# Substitutions in a minibinder against a Francisella tularensis HIT domain-containing protein

The target is a HIT domain-containing protein from Francisella tularensis.

Target sequence: TLDSRLAADTFEVCEDLDCKILVMNNSIVSWFIVVPFTDRTEWYQLDDSQQYNINKIINKLSDFIVKEYNADKLNGATIGNVVRQLHIHVVGRFESDPV

Starting minibinder sequence: MYKSFGKSVTLSIRKDTVDFVVEKKDADFVLKKGKKFIKNIKVYEEGKYAYIAVKKEDLTVDKLLRMLKIGRELDRLYQ

All structures and outcomes described here are computed predictions, and none has been measured.

Trial 1. Annotation for p.Val61His with p.Leu65Trp: predicted to be strongly affinity-reducing. Both positions lie in the binder's second helix. In the starting design, Val61 packs against target Asp16, Ile21, Ile57 and Lys60 and hydrogen bonds to Asp16 through its backbone, while Leu65 rests on Lys60, Leu61 and Phe64 of a target helix. The variant has no reliable bound pose. Larger rings probably fit poorly where compact aliphatic side chains sat, although either substitution could be responsible. The starting design remains the current lead.

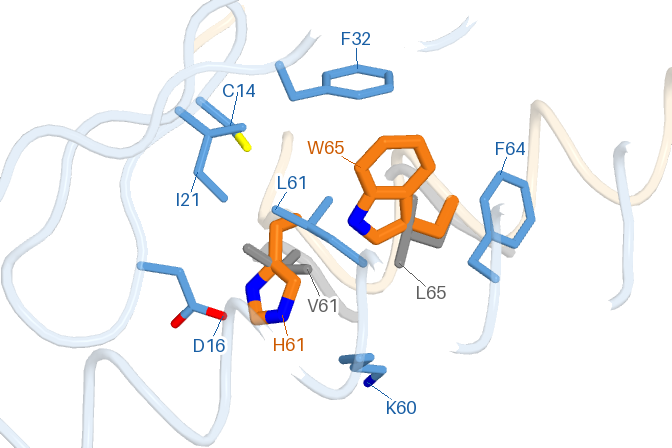
Substitutions p.Val61His and p.Leu65Trp near target Asp16, Ile21, Lys60, Leu61 and Phe64, with old side chains in gray, new ones in orange and target residues in blue. These views use one predicted model apiece and draw its polar contacts as dashes; the text goes by what most predictions agree on, which may be fewer bonds.

Trial 2. The variant carrying p.Lys56Met and p.Leu68Asn, built from the current lead, is predicted to be much the weaker binder. Binder Lys56, in a loop, donates a hydrogen bond to the backbone of target Glu12, and helical Leu68 lies against target Phe64. Methionine cannot supply that side-chain bond, and asparagine is a poor partner for an aromatic ring. The variant cannot be placed on the target with confidence, and the two effects cannot be separated. Neither substitution is kept.

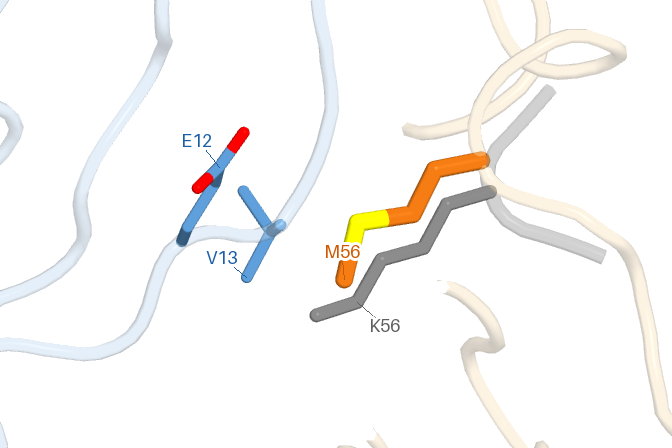
Substitution p.Lys56Met beside target Glu12 and Val13.

Trial 3. The p.Val18Thr change is predicted to hurt binding severely. Val18, on the binder's third strand, packs against Val13 on a target strand. Threonine has nearly the same shape but replaces a methyl group with a hydroxyl, and no dependable complex emerges. With size almost unchanged, the likely cause is a polar group in a hydrophobic environment, whether at the interface or in the binder's own fold. Valine stays.

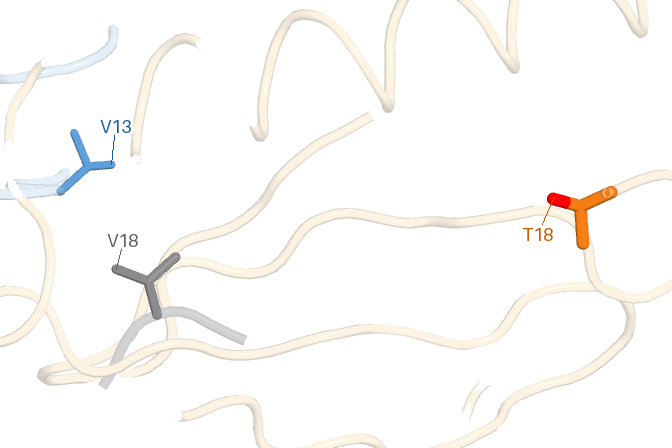
Substitution p.Val18Thr near target Val13, with the variant laid onto the earlier design's pose.

Trial 4. With p.Leu68Thr and p.Lys69Arg, the binder is expected to grip the target less well. Both positions are in its second helix. Thr68 still touches target Phe64, as leucine did. Lys69 packs against target Phe64 and Glu68, whereas Arg69 leaves Phe64 and adds a salt bridge to its contact with Glu68. The new ion pair is not enough to improve the design. Threonine offers less hydrophobic surface and is less suited to a helix, which may contribute, but neither substitution is isolated. The current lead is unchanged.

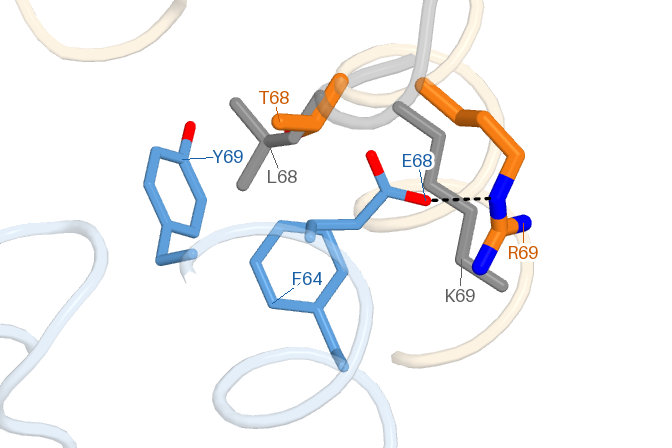
Substitutions p.Lys69Arg and p.Leu68Thr opposite target Phe64, Glu68 and Tyr69.

Trial 5. Annotation for p.Lys69Ala: predicted to be affinity-enhancing. Alanine keeps the contact with target Glu68 and gives up the one with Phe64. Elsewhere, binder Phe5 gains packing against target Val23 and binder Leu64 against target Cys14, while binder Lys56 loses its hydrogen bond to the Glu12 backbone. A small, helix-favoring residue may let the binder settle more comfortably, and a positive charge appears unnecessary at this position. The variant becomes the current lead.

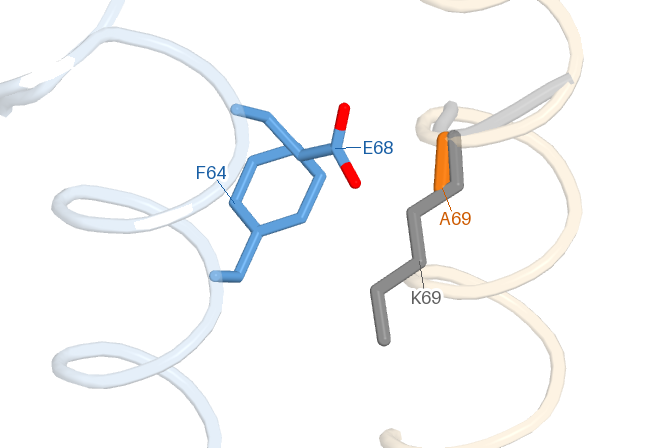
Substitution p.Lys69Ala facing target Phe64 and Glu68.

Trial 6. Built from the current lead, the variant with p.Met1Arg and p.Asp62Gly is predicted to be neither stronger nor weaker. At the binder's N-terminus, arginine preserves methionine's packing on target Phe11 and adds a hydrogen bond to the backbone of Thr10. In the second helix, glycine forfeits the packing and salt bridge of Asp62 with target Lys60 and only grazes Asp16. Binder Val61 also gains contact with target Cys14, and binder Lys3 loses its bond to the Asn26 backbone. Gains and losses may cancel, or each may matter little. The pair is not carried forward.

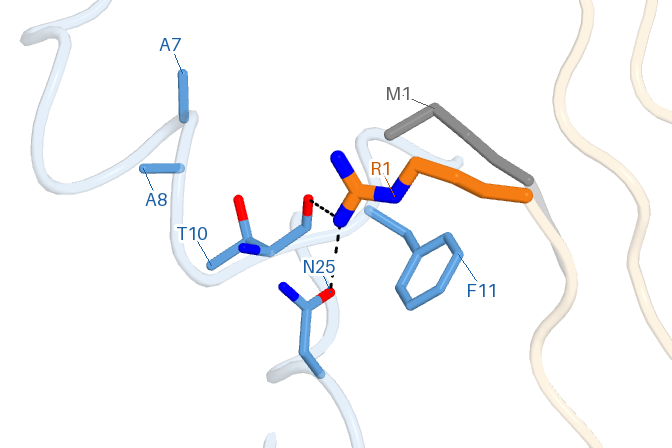
Substitution p.Met1Arg near target Ala7, Ala8, Thr10, Phe11 and Asn25.

Trial 7. The p.Thr60Ser change is predicted to be neutral for binding. Thr60, in the loop just before the binder's second helix, packs against target Asp16. Serine lacks its methyl group and only brushes target Cys14, Glu15 and Asp16, while the hydrogen bond from binder Lys56 to the Glu12 backbone returns. Either small hydroxyl-bearing residue seems acceptable here. The current lead keeps threonine.

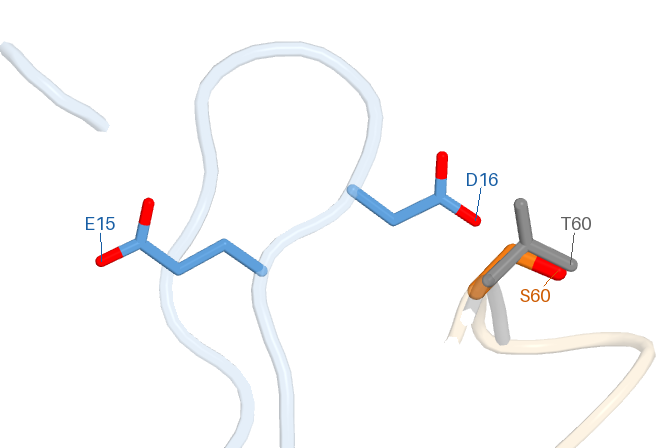
Substitution p.Thr60Ser beside target Glu15 and Asp16.

Trial 8. With p.Arg76Gly, the modelled grip on the target weakens. Arg76, near the end of the binder's second helix, forms a salt bridge with target Glu68, whereas glycine makes no lasting contact. The result suggests that this charge pairing is useful, though the flexibility of glycine could also loosen the helix. Arginine is retained.

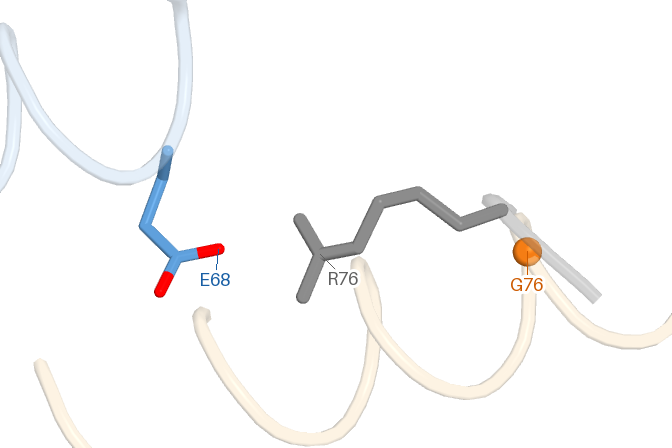
Substitution p.Arg76Gly opposite target Glu68.

Trial 9. Annotation for p.Met1Asn with p.Thr60Ser: predicted to be affinity-enhancing. Binder Asn1 packs against target Phe11, as methionine did. Ser60 trades threonine's packing on target Asp16 for marginal contact with Cys14 and Asp16, and binder Lys56 again bonds to the Glu12 backbone. Because p.Thr60Ser alone restores the same bond without benefit in trial 7, the improvement probably comes from asparagine or from the combination. The contacts do not reveal why. Both substitutions join p.Lys69Ala in the current lead.

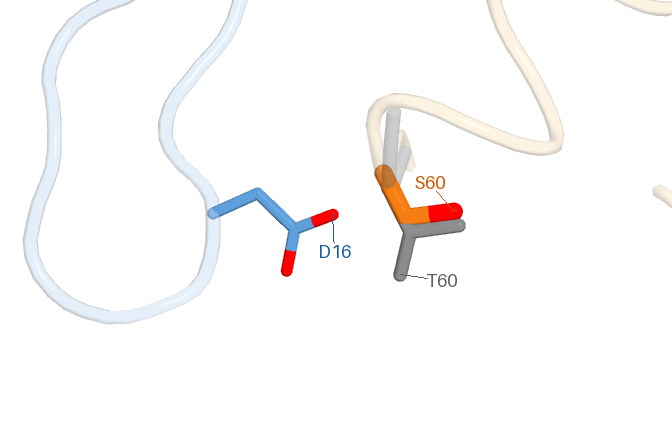
Substitution p.Thr60Ser next to target Asp16.

Trial 10. The p.Lys42Asp variant, derived from the current lead, is predicted to be the weaker binder. Position 42 lies on the binder's fourth strand, and neither residue makes steady contact with the target, so the contacts offer no explanation. Aspartate is generally unfavorable in strands, and the charge reversal might also matter at a distance against an acidic target. Lysine stays.

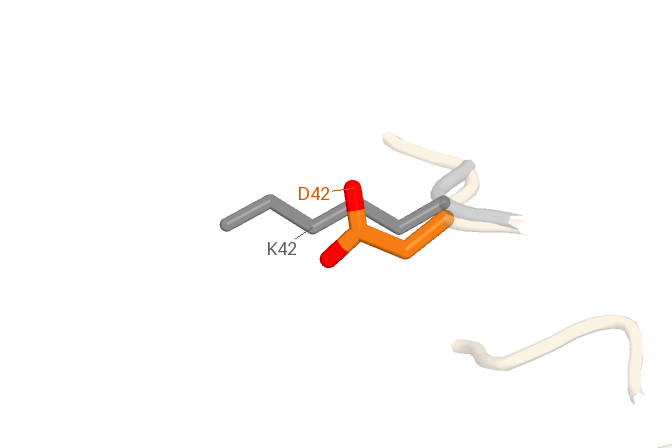
Substitution p.Lys42Asp, with no target residue close enough to be drawn.

Trial 11. The p.Arg66Ala change hurts predicted binding. Neither arginine nor alanine at this position in the second helix engages the target consistently. The losses appear at binder Lys3, which no longer packs against target Phe11 and Val23 or bonds to the backbone of Ile28. Arg66 may support the binding pose indirectly, although the link is unclear. The substitution is not kept.

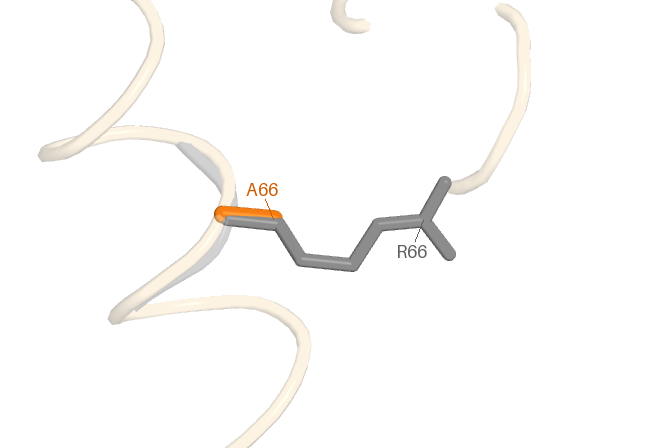
Substitution p.Arg66Ala, with no target residue near enough to appear.

Trial 12. With p.Ser4Gly, the binder is predicted to hold the target less firmly. Ser4, on its first strand, makes only glancing contact with Val29 in a target loop, and glycine makes no steady contact. The neighboring binder Lys3 loses its packing on target Phe11 and Val23 and its bond to the Asn26 backbone. Glycine plausibly makes the strand too flexible to hold Lys3 in place. The current lead retains serine.

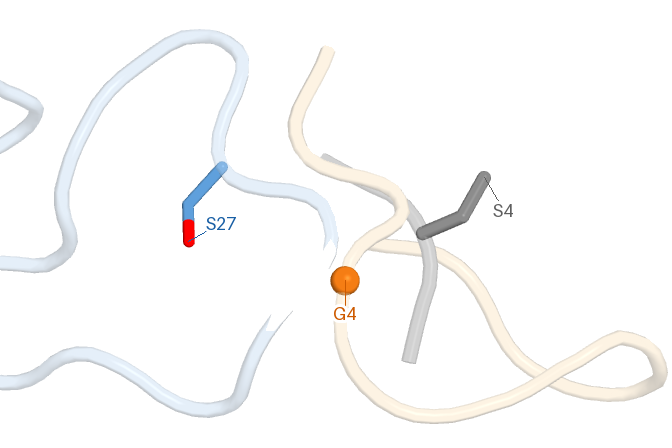
Substitution p.Ser4Gly near target Ser27, with the old binder laid onto the new pose.

Trial 13. Annotation for p.Lys56Phe: predicted to be strongly affinity-reducing. The binder's loop exchanges its hydrogen bond to the backbone of target Glu12 for packing against Val13 and Cys14. At the same time, binder Ile13 and Val18 both lose contact with target Val13, and binder Phe5 leaves target Phe32. The ring appears to displace established hydrophobic contacts. That may matter more than the hydrogen bond, since the design in trial 5 improves without that bond. Lysine is kept.

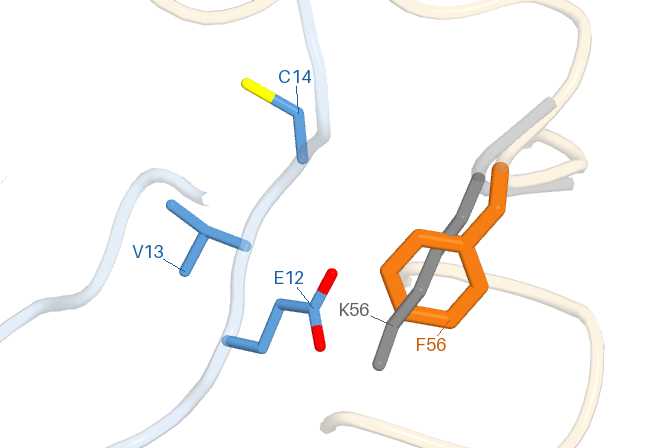
Substitution p.Lys56Phe against target Glu12, Val13 and Cys14.

Trial 14. Made from the current lead, the p.Ile13Ser variant is expected to bind more weakly. Ile13, on the binder's second strand, spans target Phe11 and Val13. Serine still touches Phe11 and adds a hydrogen bond to the Glu12 backbone, but no longer packs on Val13. Binder Leu11 gains contact with target Phe11, while binder Lys3 loses its bonds to the backbones of Met24 and Ile28, and binder Phe5 loses Val29. A new hydrogen bond seems a poor substitute for a branched side chain covering this hydrophobic patch. Isoleucine stays.

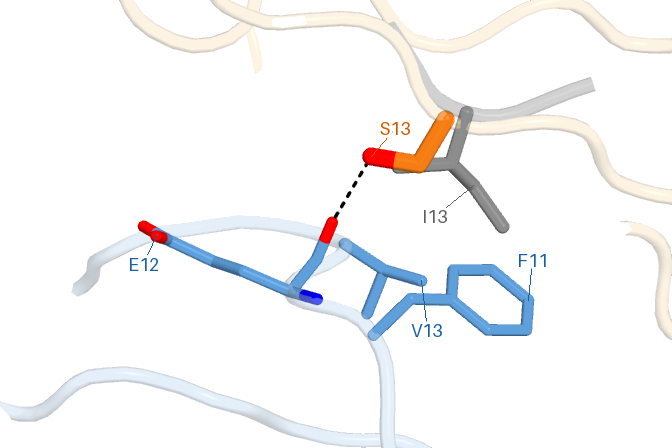
Substitution p.Ile13Ser beside target Phe11, Glu12 and Val13.

Trial 15. The p.Leu64Met change is computed to hurt binding. Leu64, in the binder's second helix, packs against target Val13. Methionine keeps that contact and also reaches Cys14 and Phe32, so the contacts alone do not account for the decline. The longer, more flexible side chain may cost more to immobilize, or may fit less snugly than leucine. The current lead is unchanged.

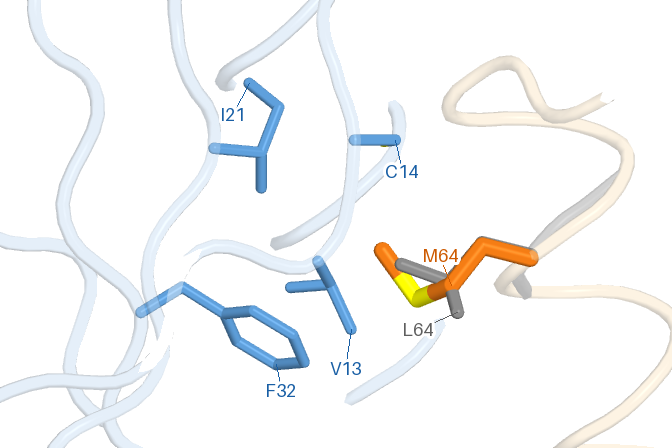
Substitution p.Leu64Met among target Val13, Cys14, Ile21 and Phe32.

Trial 16. With p.Lys56Trp, the predicted grip on the target is worse. Tryptophan packs against target Glu12, Val13 and Cys14 in place of lysine's hydrogen bond to the Glu12 backbone. Binder Leu11 gains contact with target Val13, but binder Val18 loses it, binder Ile13 leaves target Phe11, and binder Phe5 leaves target Val29. As with phenylalanine, an aromatic ring seems to unsettle the surrounding packing. The penalty is smaller despite the larger ring, so bulk alone cannot explain it. The substitution is not carried forward.

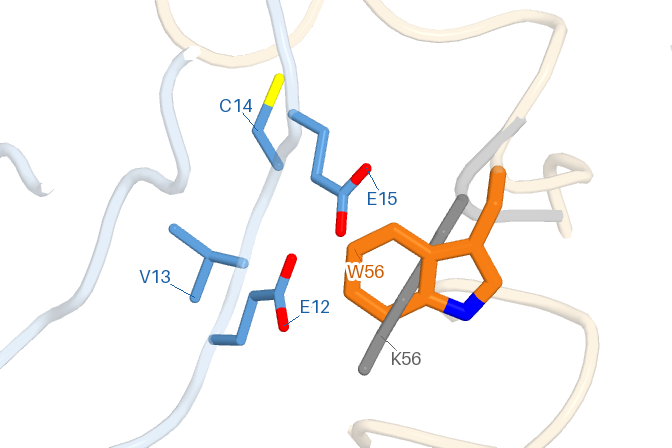
Substitution p.Lys56Trp alongside target Glu12, Val13, Cys14 and Glu15.

The best design overall is that of trial 9, which carries p.Met1Asn, p.Thr60Ser and p.Lys69Ala. It is predicted to bind far better than the starting design, and its interface is modelled with confidence.

Final minibinder sequence: NYKSFGKSVTLSIRKDTVDFVVEKKDADFVLKKGKKFIKNIKVYEEGKYAYIAVKKEDLSVDKLLRMLAIGRELDRLYQ

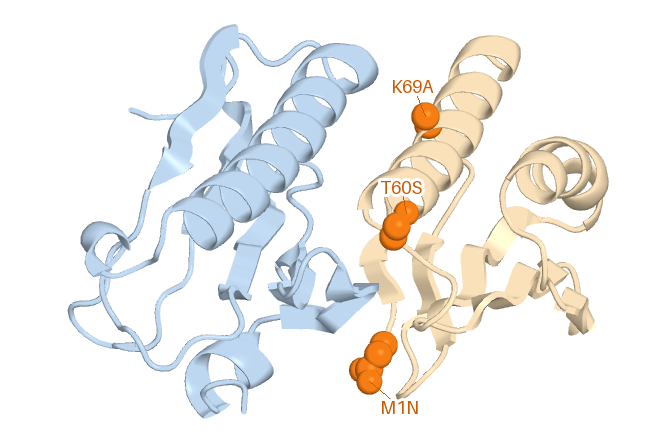
The whole final complex, with the target in pale blue, the binder in pale orange and the side chains that differ from the start as orange spheres.

Against this target, the predictions favor aliphatic side chains over the strand bearing Phe11 and Val13, supplied by binder Ile13, Val18 and Leu64. Binder Val61, Leu65 and Leu68 extend that surface onto target Ile21 and the helix bearing Ile57, Lys60, Leu61 and Phe64, although these positions are tested only in paired substitutions. Near the N-terminus, binder Lys3 bonds to the backbones of target Met24, Asn26 and Ile28, and Phe5 covers target Val23, Val29 and Phe32. Weaker predicted binding often accompanies the loss of these contacts.

The predictions also favor lysine at binder position 56, beside the target's Glu12 backbone, and arginine at 76, opposite target Glu68. Alanine suits position 69, as does asparagine at 1 together with serine at 60. Lys42, Arg66 and Ser4 appear worth keeping despite little or no direct contact. The changes to avoid are polar residues at 13 and 18, aromatic rings at 56, methionine at 64, glycine at 4 or 76, and larger rings at 61 and 65 together. An added contact is predicted to be of little use when it disturbs the packing already in place.